Scientist: The target is an Hpt domain protein from Lysobacter, with this sequence: MTIHFPELAKLLENDQNKLQRVVWEFYRSSIKDLRRLEQAAAANEWQSVQRLAQRIQIGCLQLGEHDAANAAAGLAHSSAEFFADAYRQSLPQIVQTLDRAEEFVARGIAERNLPPDSAGVDITRH

The starting minibinder is: MSISDEELAEILERIFRISVNGNPDYLAKMRKQAAELAEQTGESEEEALERLEEEKAKQAAANYLD

This is the structural model for those sequences.
């Protein structure tokens, strides 16, 4: 059992419904924002890049993903001159957080669809 | 999911307020902004920070509900 977002889980008192909802909204919103950020950079729309990076930063902060939040802050200060380097430097941390969010959401869906007695082999120890 | 958008927004605002304190870089940036606001408005830096935090918390919740 892996705790994907321990700070967030603590804040939500381990309420799995709230946890799943928050992480799902983060993932959906941040995937869309990242795509839009890449498009804005290609179009030299740097105010949009800044705004979208700040949205991703806030989302990462709320999940307790501080390295990803700080990486997103690096993108918020990008310009045409520095974007390629900032993007290459920042993207790995952001993608890692998005991958954890995706895994967490997918795992939560699978667990919710399983019968209670098939959630683990531990049922046989009762 | 049975959580309403209104409940989600409240949760997201609460999470933001707590999570800011766990990120020294973000908190330092907010304190700098609060000091600039306090100079402009005449309020204390603590009053400006509280107002700025409330404003940012609402923005954080709105980001997911657009």
């Amino acid at each position: 059992m892996t705790i994907h977002f321990p700070e967030l889980a603590k804040l939500l008192e381990n309420d799995q419904n709230k946890l799943q909802r928050v992480v799902w909204e983060f993932y959906r919103s941040s995937i869309k924002d990242l795509r839009r950020l890449e498009q804005a950079a290609a179009a030299n729309e740097w105010q949009s890049v800044q705004r979208l990076a700040q949205r991703i930063q806030i989302g990462c902060l709320q999940l307790g993903e501080h390295d990803a939040a700080n990486a997103a802050a690096g993108l918020a200060h990008s310009s045409a001159e520095f974007f390629a380097d900032a993007y290459r430097q920042s993207l790995p941390q952001i993608v890692q957080t998005l991958d954890r969010a995706e895994e967490f959401v997918a795992r939560g869906i699978a667990e919710r669809n399983l019968p209670p007695d098939s959630a683990g082999v531990d049922i046989t120890r009762h | 999911m049975s959580i309403s958008d209104e409940e989600l927004a409240e949760i997201l605002e609460r999470i933001f307020r707590i999570s800011v304190n766990g990120n020294p870089d973000y908190l330092a940036k907010m304190r700098k902004q609060a000091a600039e606001l306090a100079e402009q408005t005449g309020e204390s830096e603590e009053e400006a920070l509280e107002r700025l935090e409330e404003e940012k918390a609402k923005q954080a919740a709105a980001n997911y509900l657009d």

All structures and binding effects here are computed predictions, not measurements.

Binder R14 hydrogen-bonds to the backbone of target L11. Could R14->K cost the binder some of its predicted grip?

Colleague: No, the modelled grip stays about as before. Lysine makes no steady target contact, so that bond seems dispensable. The starting sequence remains the working design.

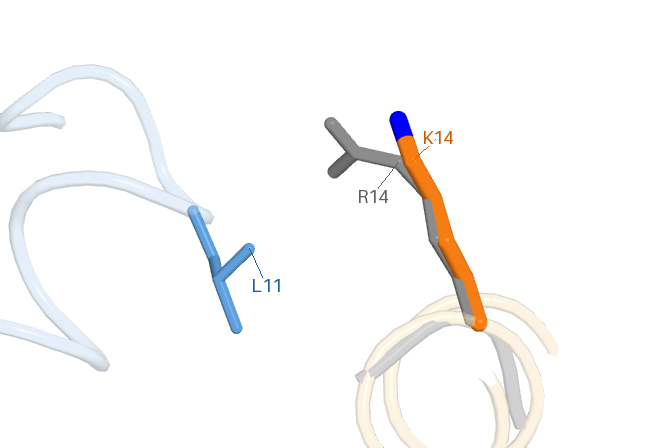
R14->K beside target L11, with the old side chain gray, the new one orange and target residues blue. Here and below, any dashes link polar atoms that lie close in one sampled model; a bond that most other predictions lack is treated as absent in the text.

Scientist: Binder N23, in a loop, rests against target L61 and H66 and hydrogen-bonds to H66 and N70. How does N23->S stack up against the working design?

Colleague: Behind it in predicted binding. Serine keeps only the L61 contact, probably being too short to bridge the two polar partners. N23 stays.

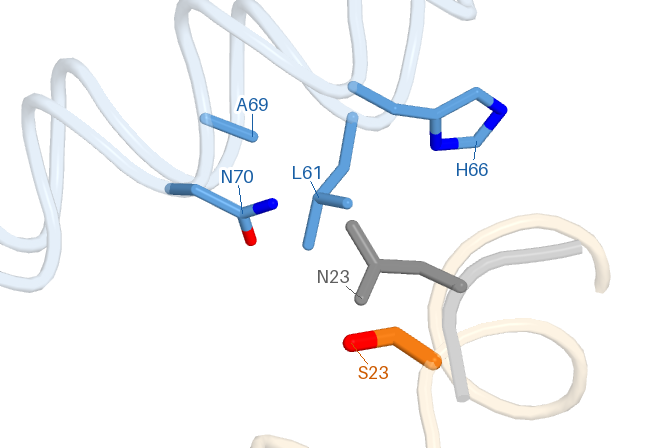
N23->S with target L61, H66, A69 and N70.

Scientist: Binder L12, in helix 1, touches target V22, and its backbone hydrogen-bonds to Q62. Would L12->N be an upgrade?

Colleague: No, a large predicted downgrade, with no reliable binding arrangement emerging. A polar amide is likely a poor partner for the hydrophobic V22, so leucine stays.

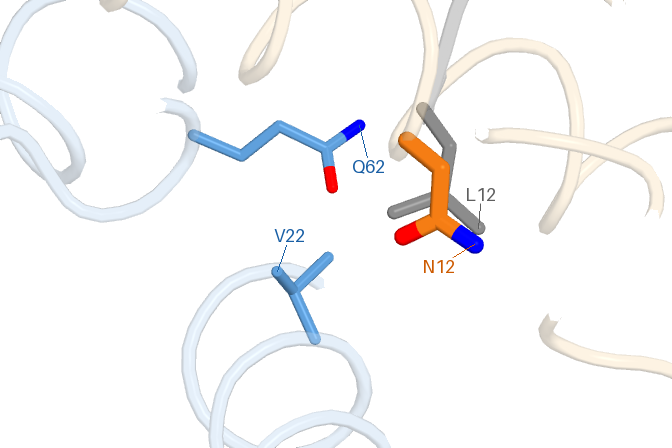
L12->N, laid onto the earlier design's pose, with target V22 and Q62.

Scientist: Binder M1 only grazes target N17, and S2 has no steady contact. With M1->S and S2->D, would the binder lose grip?

Colleague: No, its grip is predicted to tighten. S1 makes a backbone hydrogen bond to target N17, while D2 has no steady partner. The tip may sit better, but neither substitution can be credited alone. Both enter the working design.

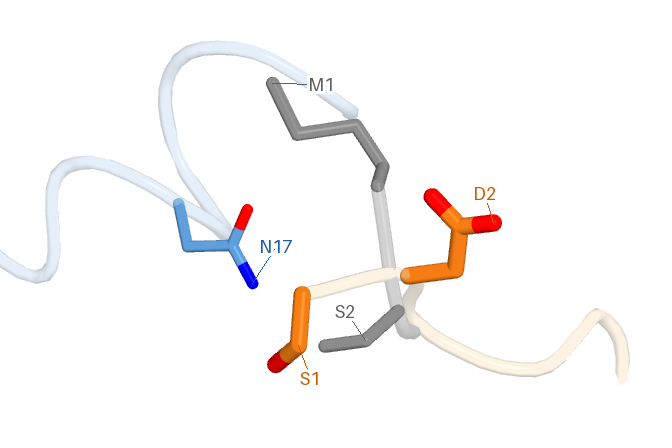
M1->S and S2->D near target N17, with the old binder laid onto the new pose.

Scientist: Binder I11, in helix 1, leans on target K18. Would binding be better or worse after I11->L?

Colleague: Better, by prediction. Leucine keeps K18 and also reaches target L12. It branches farther from the backbone than isoleucine, which may suit this hydrophobic patch, and it generally favors helices. I11->L is carried forward.

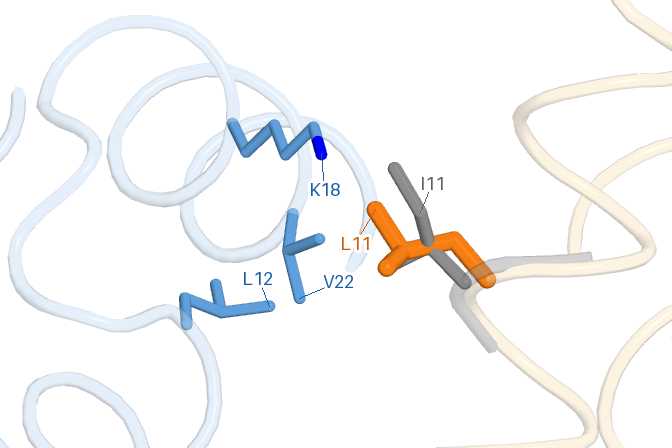
I11->L with target L12, K18 and V22.

Scientist: Binder S19 sits against target L61 and hydrogen-bonds to its backbone, while binder K56 has no steady contact. Does S19->M with K56->F improve binding, or is it a liability?

Colleague: It's a severe predicted liability. M19 leaves L61 for target E7, L11 and Q62, and binder G22 and N23 lose their hydrogen bonds to target H66. F56 finds no steady partner. The lost bonds may matter, but this pair alone can't apportion blame. Neither is kept.

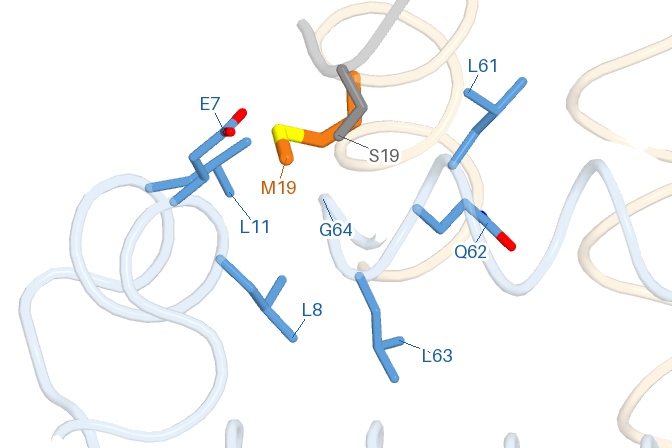
S19->M, from the variant with K56->F, with target E7, L11, L61 and Q62.

Scientist: Could S19->M by itself, replacing that same L61 partner, cost some grip?

Colleague: Yes, the modelled grip loosens, though less than with the pair. Methionine again moves to target E7, L11 and Q62, and binder G22 and N23 lose contacts with H66. The new packing apparently doesn't repay what serine supplied. K56->F seems to have added a cost that its contacts don't explain. S19 stays.

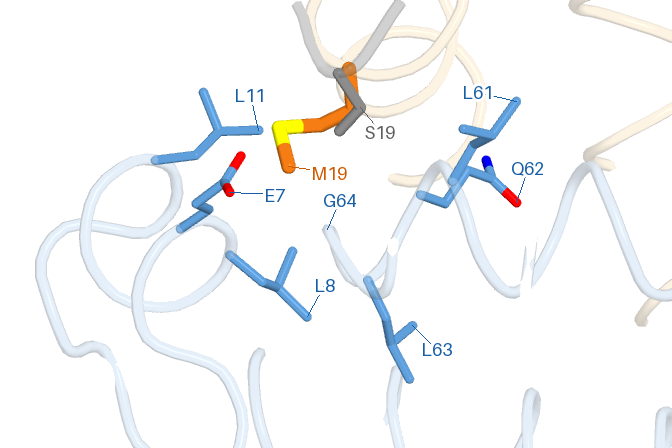
S19->M alone, with target E7, L11, L61 and Q62.

Scientist: Binder I3 lies against target K18 and R21, with a backbone hydrogen bond to R21. How does I3->M together with S19->M stack up?

Colleague: Roughly level with the working design in predicted binding. M3 keeps K18 and the backbone bond but stops packing against R21. M19 now also reaches target L8 and G64, and the H66 contacts survive. Methionine's cost at 19 thus seems to depend on context, though how M3 offsets it is unclear. Neither is adopted.

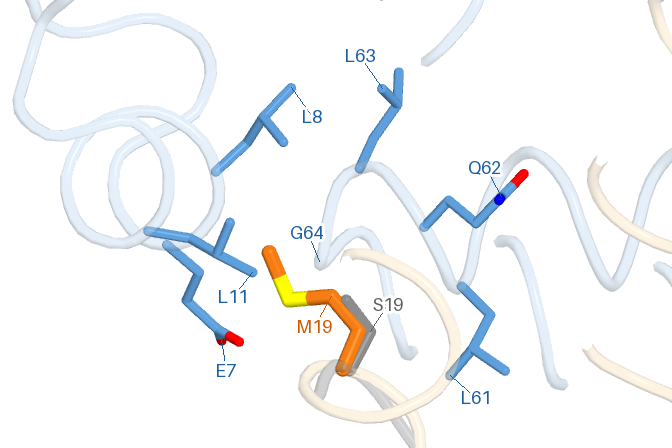
S19->M, from the variant with I3->M, with target E7, L8, L11, Q62 and G64.

Scientist: Binder D25, in helix 2, hydrogen-bonds to target N70, and the terminal D66 forms a salt bridge with target R55. Suppose someone swapped in D25->Y and D66->Q. Would that be an upgrade?

Colleague: No, a steep computed downgrade. Y25 has no steady contact, and the uncharged Q66 only brushes target K32. Binder F16 and S19 also stop packing against target L61. Losing two polar anchors is a plausible cause, though their shares can't be separated. Both aspartates stay.

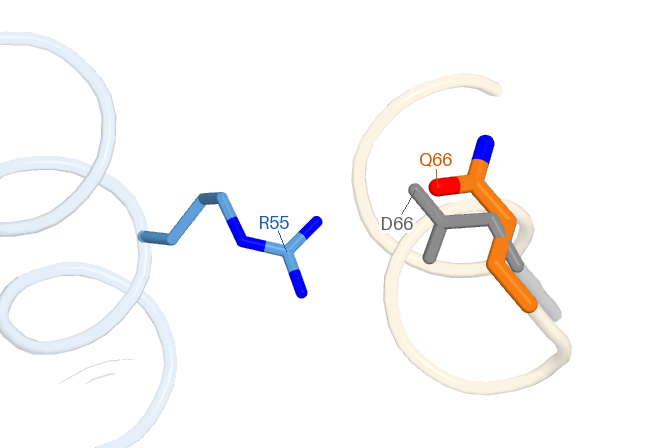
D66->Q, from the variant with D25->Y, with target R55.

Scientist: Binder F16 nestles against target I58 and L61, and the backbone of binder G22 hydrogen-bonds to target H66. Would a variant with F16->E and G22->T lose grip?

Colleague: Yes, its predicted grip loosens drastically, and it has no dependable placement on the target. Glutamate would put a charge on a hydrophobic surface, and threonine may strain the end of helix 1, where glycine allows unusual backbone angles. Either could be responsible, and both are dropped.

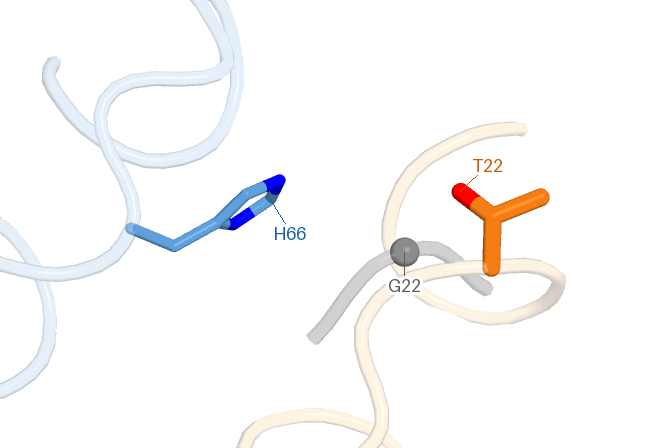
G22->T, from the variant with F16->E laid onto the earlier design's pose, with target H66.

Scientist: Binder L8, in helix 1, lies across target R21 and E25. Would binding be better or worse after L8->V?

Colleague: Much worse, according to the prediction. Valine touches R21 but not E25. Binder I3 also loses its packing with target R21, binder L11 with target L12, and binder F16 with target L61. Leucine's reach over the carbon stems of those charged side chains probably helps seat the helix, so it stays.

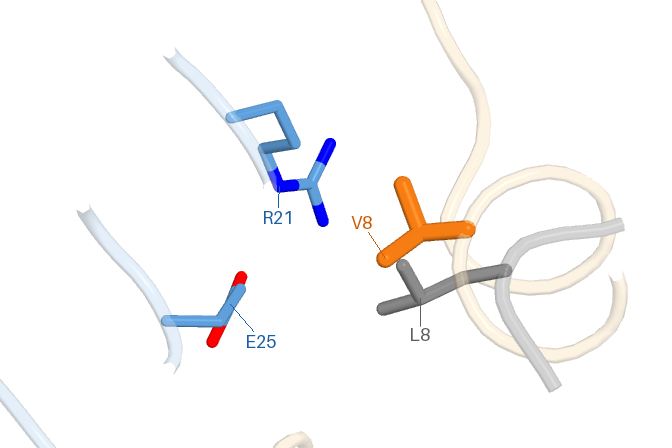
L8->V with target R21 and E25.

Scientist: Binder Y64, in helix 3, contacts target E25, F26 and S29 and hydrogen-bonds to Q62. Does Y64->L, with S19->W at the L61 contact, improve binding or act as a liability?

Colleague: It's a major predicted liability. L64 keeps F26 and gains a backbone bond to target R28, but loses E25, S29 and Q62. W19 touches target I58 and L61 without serine's hydrogen bond, and binder I15 and F16 lose packing. The bulky tryptophan, the missing tyrosine or both may be to blame. New contacts along the binder's tail evidently don't compensate, and neither substitution is kept.

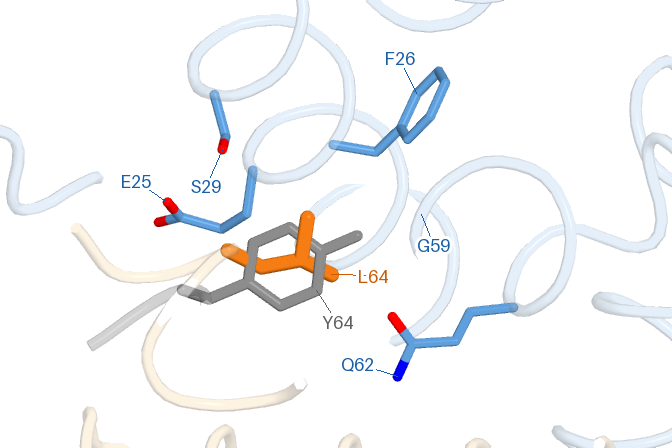
Y64->L, from the variant with S19->W, with target E25, F26, S29 and Q62.

Scientist: Binder K29, in helix 2, just skims target A73 and H77. Could K29->E, with L8->R over target R21 and E25, cost some grip?

Colleague: Yes, the modelled grip loosens sharply and the binder shifts position. R8 forms a salt bridge with target E25, hydrogen-bonds to Q62 and touches V22, while E29 has no steady contact. Binder I3 and D5 lose their bonds to target R21. Arginine may gain its partners by unseating the helix, although K29->E could contribute. The working design is unchanged.

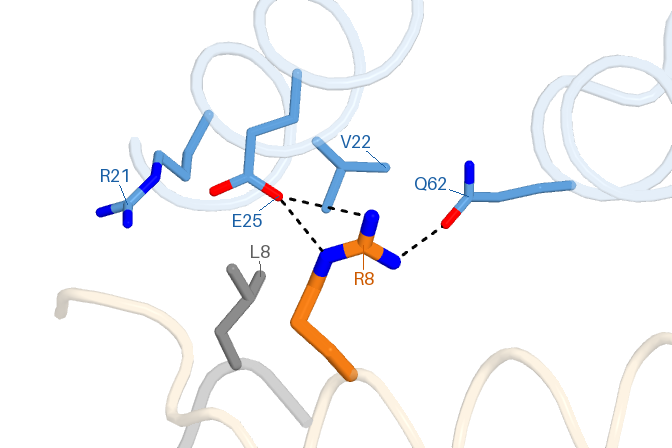
L8->R, from the variant with K29->E, with target R21, V22, E25 and Q62.

Scientist: How does D25->N, at the binder's hydrogen bond to target N70, stack up?

Colleague: Roughly level in predicted binding. Asparagine keeps the bond and also rests against N70, suggesting that the charge is unnecessary here. With no clear gain, D25 stays.

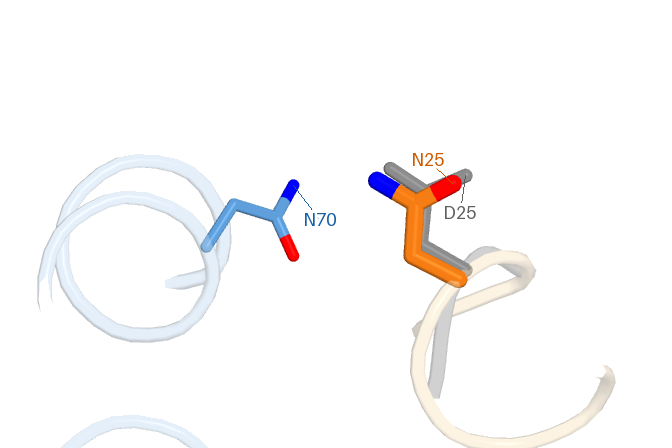
D25->N with target N70.

Scientist: Binder N21, in helix 1, has no steady target contact. Would N21->K be an upgrade?

Colleague: No, the prediction is more of a wash. Lysine finds no steady partner either, which probably explains the tolerance. Binder K29 gains a hydrogen bond to target H77, while binder N23 stops packing against H66. N21 stays.

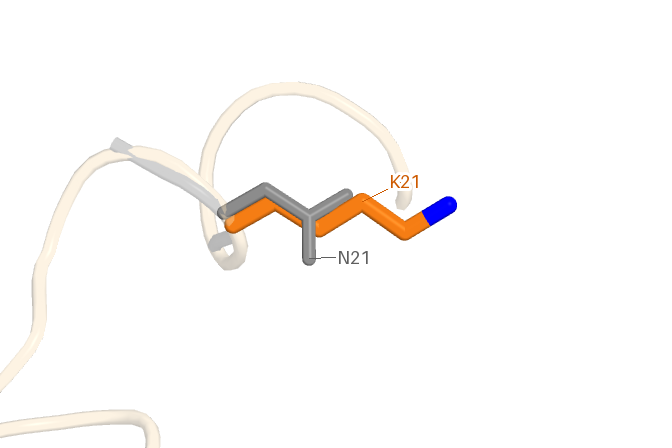
N21->K, with no target residue close enough to be drawn.

Scientist: Binder I15, in helix 1, sits among target L8, L11, L12, V22 and Q62. Binder N63, in helix 3, touches target R55 and hydrogen-bonds to it through side chain and backbone. With I15->V and N63->Q, would the binder lose grip?

Colleague: Yes, its grip is expected to loosen. V15 no longer reaches target L12 or V22, and binder G22 loses its bond to H66. Q63 still bonds to R55 and adds contact with I58. An underfilled pocket at 15 is plausible, but the substitutions aren't separated. Neither is kept.

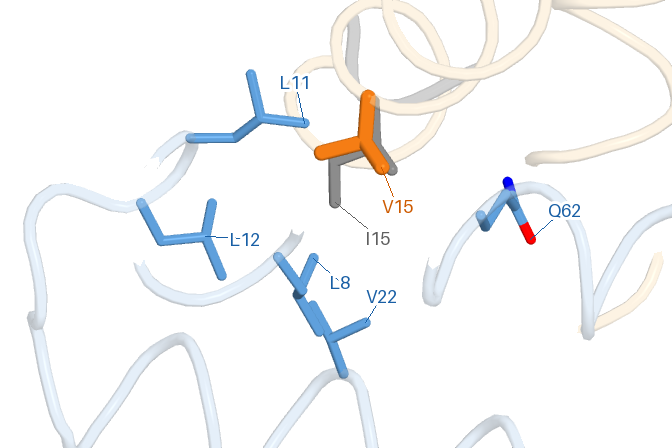
I15->V, from the variant with N63->Q, with target L8, L11, L12, V22 and Q62.

Scientist: Which design comes out best overall?

Colleague: The one carrying M1->S, S2->D and I11->L. It is predicted to bind far better than the start, with a confidently modelled interface. Its sequence is: SDISDEELAELLERIFRISVNGNPDYLAKMRKQAAELAEQTGESEEEALERLEEEKAKQAAANYLD

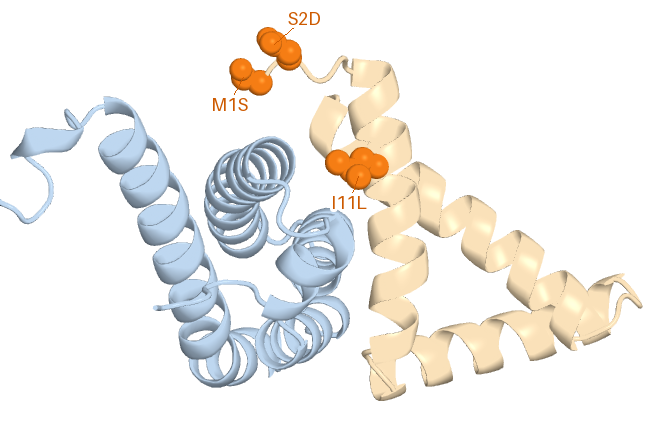
The final complex, with the target pale blue, the binder pale orange and side chains that differ from the start as orange spheres.

Scientist: What does this target want from a binder?

Colleague: The predictions favor a hydrophobic face on binder helix 1. That means leucine at 8 across target R21 and E25, leucine at 11 against target L12 and K18, and leucine at 12 on target V22. Binder I15 and F16 complete that face and Y64 adds an aromatic contact from helix 3, though these were changed only in pairs.

Around that core, they favor serine at binder 19 for the backbone of target L61, asparagine at 23 for H66 and N70, and aspartate or asparagine at 25 for N70. The best design also keeps binder G22, the salt bridges from binder D5 and D66 to target R21 and R55, and the serine-aspartate start. Binder positions 14 and 21 both tolerate lysine.

They argue against shortening the core side chains or making them polar, and generally against bulk at 19. New contacts are not enough if they displace the ones that seat the binder.